The target is the chaperone NapD from Psychromonas, a protein that assists maturation of the periplasmic nitrate reductase, and the binder is a nanobody. The site poses a mixed chemical problem. Much of it is β-strand surface, where greasy side chains lie beside acids, lysines and polar groups. A binder must cover the greasy parts without stranding its own polar groups, and satisfy the charged parts without burying a charge unpaired. Structures and outcomes alike are computed here, not measured, so whether any of these designs really binds is unknown.

Target sequence: MKEEELHVSSLIVHVKSEQILDLTNSIKTMPRAELVTVTEHGKAIVIIEAANQRQIMECIDQINDIDGVVHTSLVYHEFEKSTQNNSEEIQ

Starting nanobody sequence: QVQLQESGGGLVQAGGSLRLSCAASGSTDGIFAMGWYRQAPGKLRELVAAIFINGITLYADSVKGRFTISRDNAKNTVYLQMNSLKAEDTAVYYCNAMALVSDEVYEYWGQGTQVTVSS

The two are predicted to dock like this:
């Protein structure tokens, strides 16, 4: 049981296929992120567990900055339910 | 191509327990996560719990310590054990599955099962 998963999000990450190994290695260096699966065409599922919403967003930004990452999209994000969609997360 | 079949909802006294089940059938090879959402009248649908194929689980704060999600990979079935039920747990519970197949993500929903907690 993980007592530190107060905020959990998952991402769909699209990376160039030739950089899949680089993505995998980069994710391993991120203490708040874990790679769940990746296709041979560069679509990956990454889980983020952090103490608060800000740290979730910081981790997403770090993933977006990895060389070869084309796009990220959120799936299964707990923090979105706590507001009427008028939250500052939209920015 | 994935069908989700929910069962186990019903009426229960506060403090009681229920176990929800959701079986996935069809083209299930790409499913990477399954979970439960709920929606009470006048509220937004909210994530309750999810479990990924690598075993990582997540829970809404409101259910931590009371609800347990588990998965039987051989049957592509997830279970939500709901203990110490409260009136605020009353909602329609929806099974959800996410699959990644050939570089595409698919999302599937069950029809929902009513859970009503009375005092």

Residues are numbered sequentially along each chain. In the starting model, Phe52 in the binder's CDR2 packs on the target's Ser10, Val36, Ile47 and Tyr76. From CDR3, Leu100 covers Thr39, Lys43 and Ile45, while Asp103 hydrogen-bonds to Thr39. This nanobody is the first baseline; each design below is compared with the best one so far.

The first design combines three replacements: Ala33 to Ile in CDR1, and Ile56 to Leu and Leu58 to Lys in CDR2. The modelled interaction gets stronger, and this design becomes the baseline. Ile33 stays on the target's Tyr76, as Ala33 did. Residue 56 trades Glu34 and Ile47 for Val8 and Glu49, whereas Lys58 makes only marginal contact where Leu58 had packed on Val8. The binder also shifts slightly, so the gain can't be assigned to one replacement.

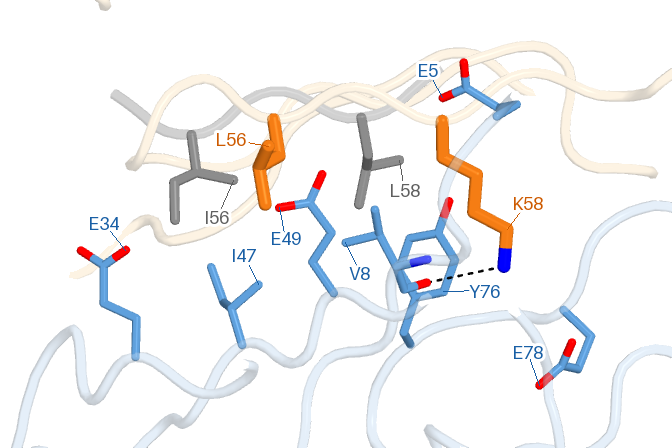
Ile56 to Leu and Leu58 to Lys, with old side chains gray, new ones orange and target residues, including Val8, Glu49 and Glu78, blue. The close-ups each come from a single predicted structure, whose polar contacts are dashed; the text counts only contacts that most of the models share.

The next design makes a single replacement in CDR3, Leu100 to Ile. It ranks lower, and the baseline stands. Leu100 packs on the target's Thr39, Lys43, Ala44 and Ile45; Ile100 keeps all of these except Ala44. The two side chains are equally greasy and equal in size, so the difference probably lies in shape, as isoleucine branches closer to the backbone.

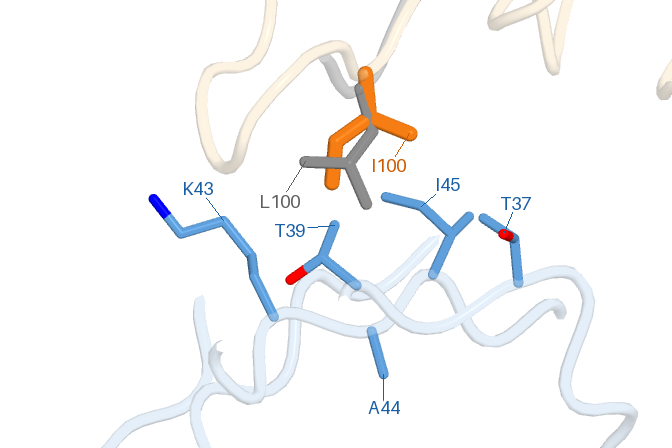
Leu100 to Ile in CDR3, beside the target's Thr39, Lys43, Ala44 and Ile45.

Three replacements come together next: Ala50 to Pro in CDR2, with Val105 to Met and Tyr106 to Pro in CDR3. This design is predicted to weaken binding, and it is not carried forward. In the baseline, only Val105 of the three has a steady contact, on the target's Ile12. The model of the new design gives no reliable placement to read contacts from. Two added prolines may disturb the loops by restricting the backbone, but the replacements are not separated.

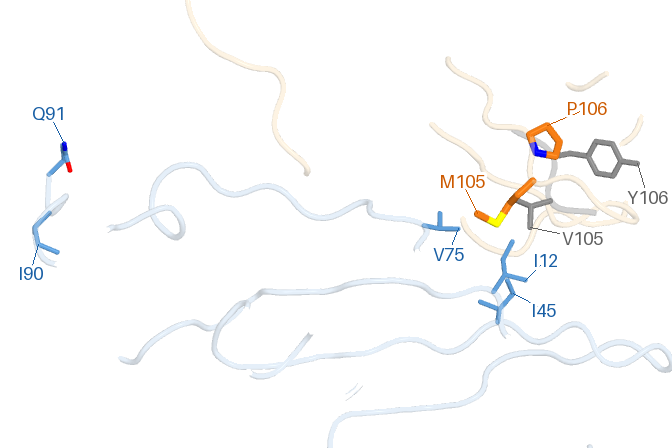
Val105 to Met and Tyr106 to Pro in CDR3, near the target's Ile12, Ile45 and Val75.

Met98 to Phe, in CDR3, is then tried alone. Computed binding goes up, and Phe98 joins the baseline. Met98 packs on the target's Val75; Phe98 keeps that contact and adds His77. A plausible reason is that the flat aromatic ring offers a broader surface to both neighbors.

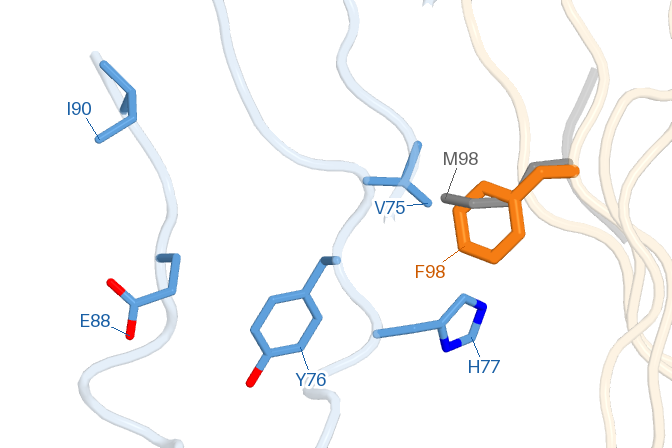
Met98 to Phe in CDR3, beside the target's Val75, Tyr76 and His77.

In CDR2, Phe52 to Asn is the only replacement in the following design. It ranks far lower, and Phe52 is kept. The baseline's phenylalanine packs on the target's Val8 and Ile47, both greasy. With Asn52, the model no longer settles on a dependable arrangement. Asparagine is smaller and polar, so it likely makes a poor substitute against these two aliphatic side chains.

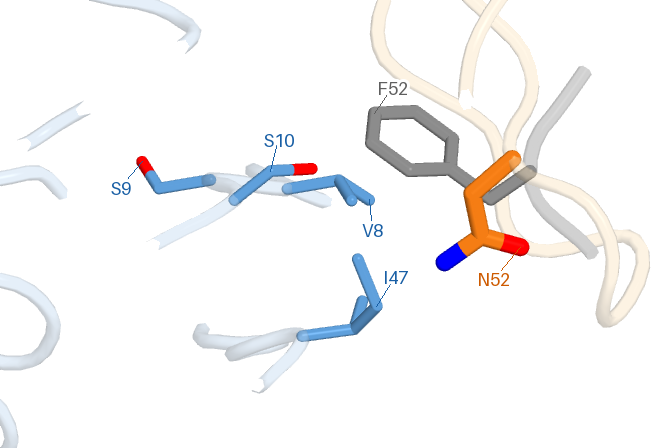
Phe52 to Asn in CDR2, facing the target's Val8, Ser10 and Ile47.

The next design joins Lys58 to Leu in CDR2 with Phe98 to Tyr and Val101 to Ile in CDR3. It is predicted to strengthen binding by a large margin and becomes the baseline. Lys58 had scarcely touched Val8 and Glu78; Leu58 packs on both and on Leu6. Residue 98 moves from Val75 and His77 to Tyr76, while residue 101 has no steady contact before or after. Elsewhere, the binder's unchanged Lys64 gains a salt bridge to Glu80, and the backbone of Tyr59 hydrogen-bonds to the same residue. Leucine's greasy side chain probably suits Leu6 and Val8 better than a charged lysine, though the three replacements share the credit.

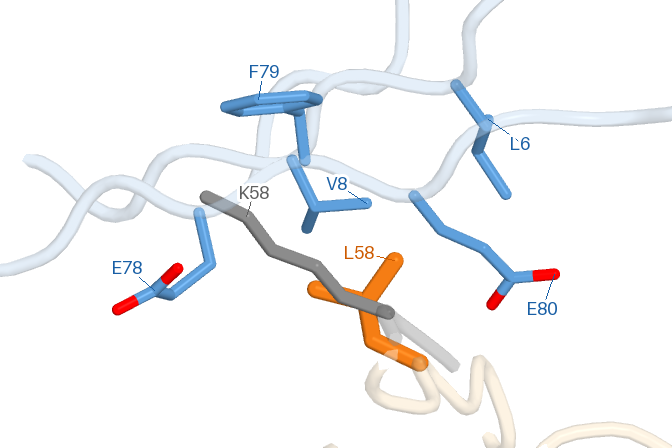
Lys58 to Leu in CDR2, beside the target's Leu6, Val8 and Glu78.

Phe32 to Val, a single replacement in CDR1, follows. Affinity is expected to fall sharply, so the baseline keeps Phe32. That phenylalanine packs on the target's Ser10, Ile45 and Val75, spanning three residues. The valine version yields no trustworthy placement. Valine is greasy too, which suggests that what is missing is the size or aromatic face of the ring.

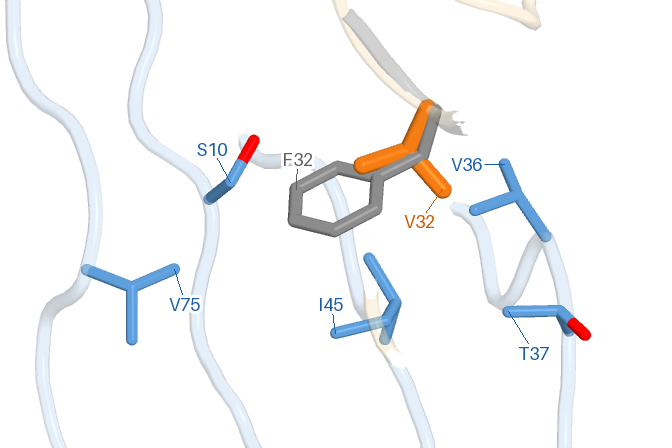
Phe32 to Val in CDR1, with the variant laid onto the earlier design's pose near the target's Ser10, Ile45 and Val75.

Ile101 to Val, in CDR3, returns that position to its starting residue. Computed binding is essentially unchanged, and the baseline keeps Ile101. Neither side chain has a steady contact with the target, which fits the flat result.

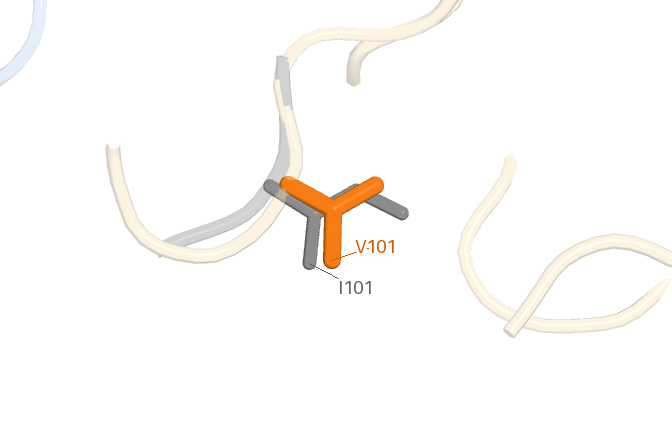
Ile101 to Val in CDR3, with no target residue close enough to be drawn.

Three replacements are combined next: Ile33 to Phe in CDR1, with Ile53 to Phe and Leu58 to Met in CDR2. The modelled interaction becomes much weaker, and none is adopted. Phe33 still packs on the target's Tyr76, but Phe53 loses the contact that Ile53 makes with Val36. Met58 keeps Val8 and gives up Leu6 and Glu78. Unchanged Phe32 also loses Ser10 and Val75. The added bulk of two phenylalanines may disturb the fit, but no single replacement can be blamed.

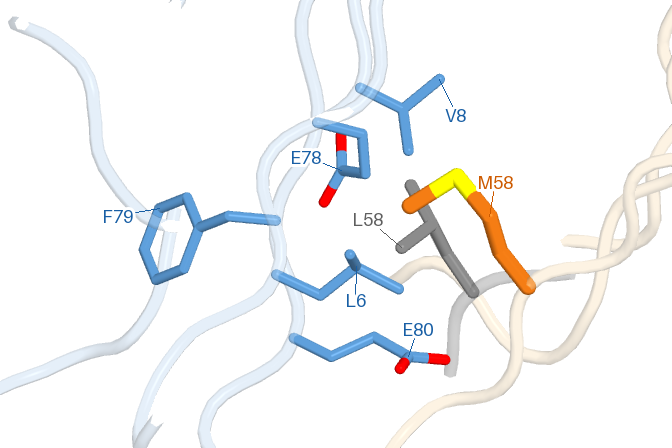
Leu58 to Met in CDR2, beside the target's Leu6, Val8 and Glu78.

Tyr59 to Met, in CDR2, is made alone. It ranks about level with the baseline, which stays as it is. Both residues hydrogen-bond to the target's Glu80 through their own backbone. Since that bond does not depend on the side chain, the tolerance makes sense.

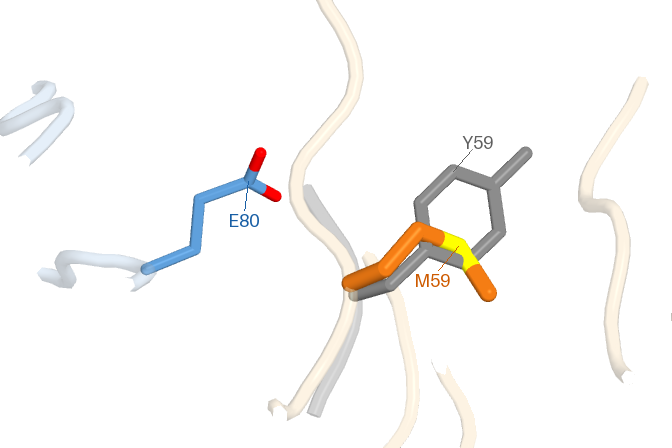
Tyr59 to Met in CDR2, next to the target's Glu80.

Another single replacement in CDR2 is Ile53 to Leu. Predicted affinity barely moves, and Ile53 remains. Either residue packs on the target's Val36, and with Leu53 the neighboring Asn54 also touches Ile47. Two greasy side chains of equal size appear interchangeable here.

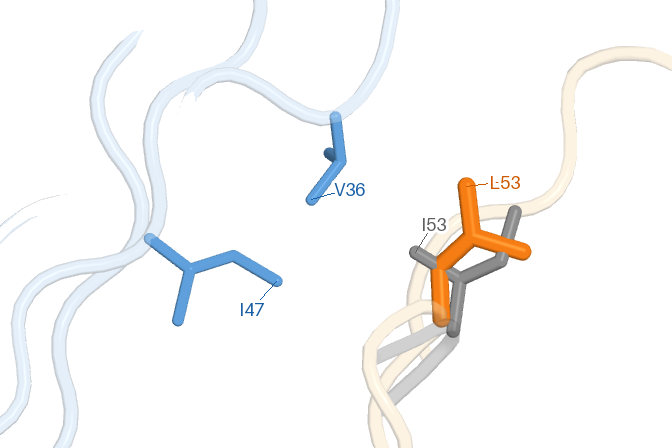
Ile53 to Leu in CDR2, near the target's Val36 and Ile47.

The following design brings together Ile33 to Met in CDR1, Leu56 to Ile in CDR2 and Tyr98 to Lys in CDR3. It is predicted to weaken binding severely, and the baseline holds. Met33 loses Tyr76 on the target. Ile56 goes back to Glu34 and Ile47, leaving Val8 and Glu49, while Lys98 packs on Val75 instead of Tyr76. The binder shifts, Phe52 loses Val8 and Tyr76, and the binder's Asp61 ends up close to the target's Glu5, acid near acid. That repulsion may add to the loss, whose source remains shared.

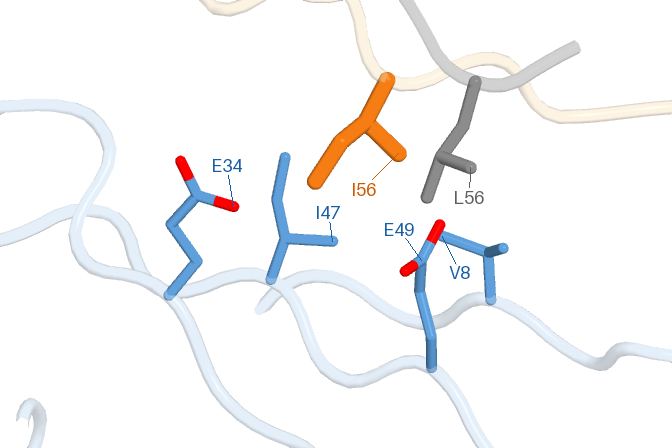
Leu56 to Ile in CDR2, among the target's Val8, Glu34, Ile47 and Glu49.

Now Phe32 to Gly and Ile33 to Tyr in CDR1 are paired with Tyr59 to Leu in CDR2. Computed binding drops steeply, and the baseline is untouched. Phe32's packing on Ser10, Ile45 and Val75 is at stake, as is Ile33's on Tyr76, but the new model is too uncertain to show what replaces them. Glycine has no side chain to fill the space of a phenylalanine, a likely contributor that this combination can't isolate.

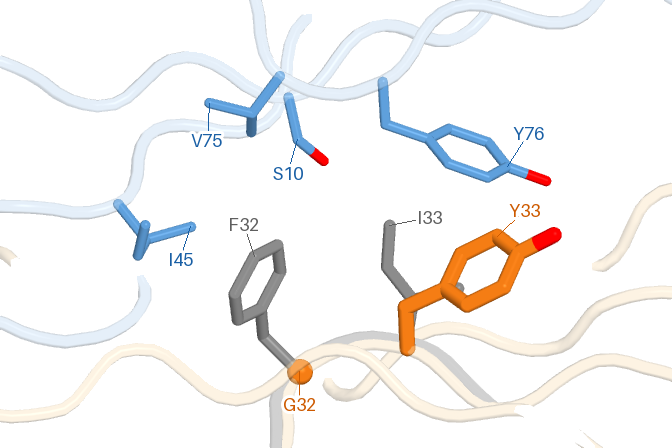
Phe32 to Gly and Ile33 to Tyr in CDR1, with the variant laid onto the earlier design's pose near the target's Ile45, Val75 and Tyr76.

Phe32 to Asn in CDR1, Thr57 to Gln in CDR2 and Leu100 to Tyr in CDR3 are made together. This design ranks far below the baseline and is set aside. In the baseline, Phe32 and Leu100 both pack on the target's Ile45, whereas Thr57 only grazes Leu6 and Glu80. No reliable placement emerges for the new side chains. Polar asparagine is probably a poor match for Ile45 and Val75, though the other two changes may matter as well.

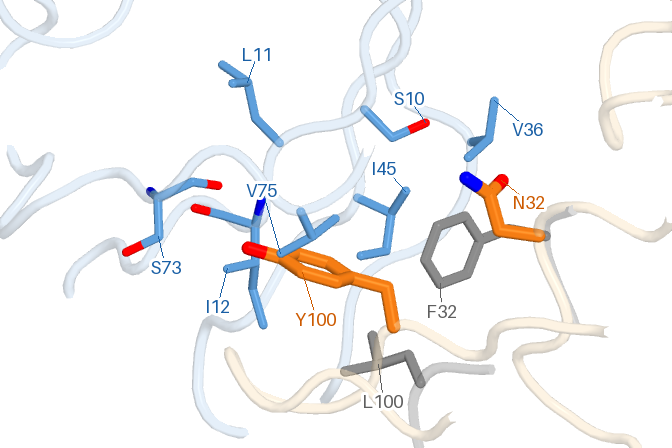
Leu100 to Tyr and Phe32 to Asn, with the variant laid onto the earlier design's pose near the target's Ser10, Ile45 and Val75.

The next set is Leu58 to Phe and Tyr59 to Phe in CDR2, with Asp103 to Met in CDR3. Affinity is expected to be greatly reduced, and the baseline stays. Asp103 hydrogen-bonds to the target's Thr39 and His41, with a further bond from its backbone to Lys43. In the new model the binder sits differently: Met103 lies among Glu4, Glu5, Leu6, Glu80, Lys81 and Ser82, and Phe58 lands around Ile45. Methionine lacks aspartate's charge and may hold the old site less well, but the three changes are inseparable.

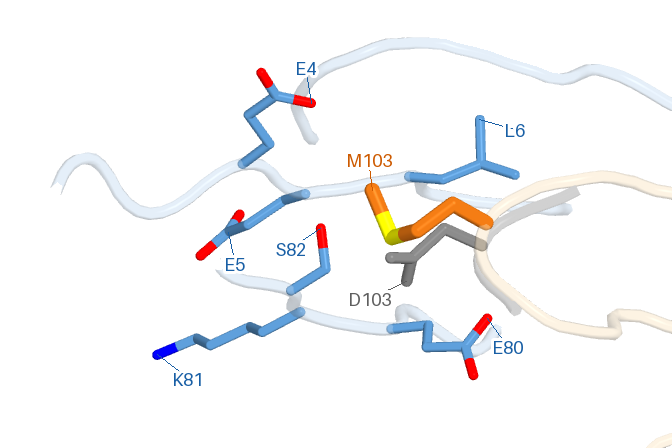
Asp103 to Met in CDR3, with the old binder laid onto the new pose near the target's Glu5, Leu6, Glu80 and Lys81.

Leu58 to Ile in CDR2 is combined with Tyr98 to Trp and Asp103 to Asn in CDR3. The modelled interaction is far weaker, and the baseline again remains. The binder takes up another arrangement: Ile58 packs on Lys43 and Ile45, Trp98 on Glu34, Val36 and Ile47, and Asn103 on Leu6. Asparagine is close to aspartate in size but uncharged, so losing the negative charge near Lys43 could contribute; the contacts don't settle it.

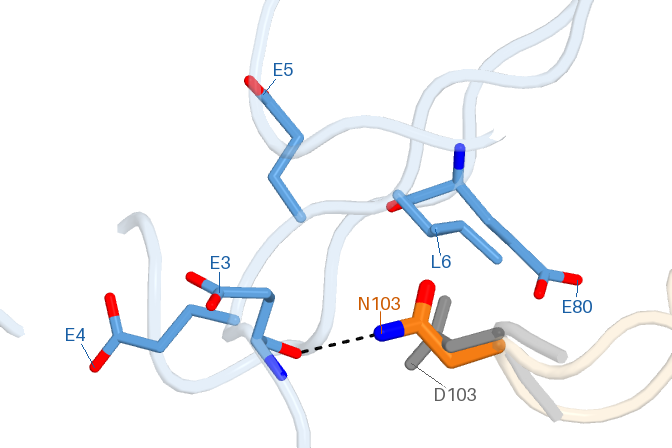
Asp103 to Asn in CDR3, with the old binder laid onto the new pose near the target's Glu5, Leu6 and Glu80.

Phe32 to Ile in CDR1 is joined by Phe52 to Trp and Leu58 to Tyr in CDR2. Predicted binding falls by a wide margin, and the baseline is retained. All three original residues pack on the target: Phe32 on Ser10, Ile45 and Val75, Phe52 on Val8, Ile47 and Tyr76, and Leu58 on Leu6, Val8 and Glu78. The replacements give no dependable model. Changing the size or shape of three packed side chains at once is a likely cause, with no way to divide it.

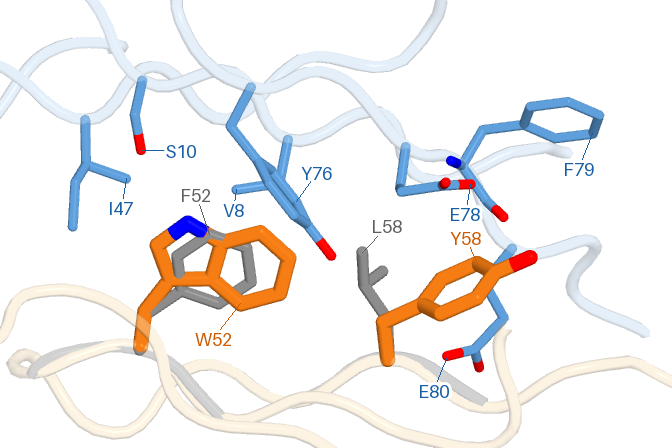
Phe52 to Trp and Leu58 to Tyr in CDR2, with the variant laid onto the earlier design's pose near the target's Val8, Ile47, Tyr76 and Glu78.

The overall best is therefore the design that brought in Leu58, Tyr98 and Ile101. It differs from the start by Ile33, Leu56, Tyr98 and Ile101, since residue 58 has returned to leucine, and it is predicted to bind far more strongly than the starting nanobody.

Best design sequence: QVQLQESGGGLVQAGGSLRLSCAASGSTDGIFIMGWYRQAPGKLRELVAAIFINGLTLYADSVKGRFTISRDNAKNTVYLQMNSLKAEDTAVYYCNAYALISDEVYEYWGQGTQVTVSS

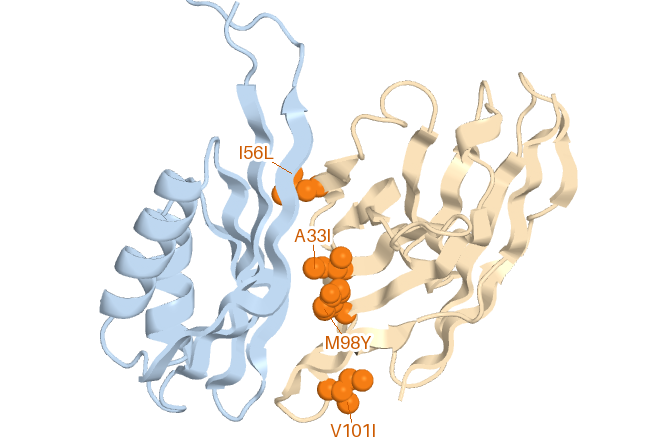
The whole complex, with the target pale blue, the binder pale orange and the side chains that differ from the start shown as orange spheres.

What this target wants, as far as the predictions favor it, is a greasy, well-shaped core framed by polar anchors. Phenylalanine is favored at binder position 32, over Ser10, Ile45 and Val75, and at position 52, over Val8, Ile47 and Tyr76. Valine at 32 and asparagine at 52 are each heavily penalized alone. Leucine is preferred to isoleucine at 100, against Thr39 and Ile45.

Other preferences are less certain because replacements came together. Leucine at 58 suits Leu6 and Val8, isoleucine at 33 and tyrosine at 98 both meet Tyr76, and leucine at 56 reaches Val8 and Glu49. Aromatic residues at 98 are not all equal: phenylalanine alone improves on methionine, but the design containing tryptophan fares badly. Keeping Asp103 near Thr39, His41 and Lys43, and Lys64 paired with Glu80, also looks prudent, although neither was tested alone.

Some positions are forgiving. Isoleucine and leucine serve equally at 53, tyrosine and methionine at 59, and isoleucine and valine at 101. The predictions advise against shrinking or polarizing the side chains that cover the greasy strands, and against changing several core contacts at once.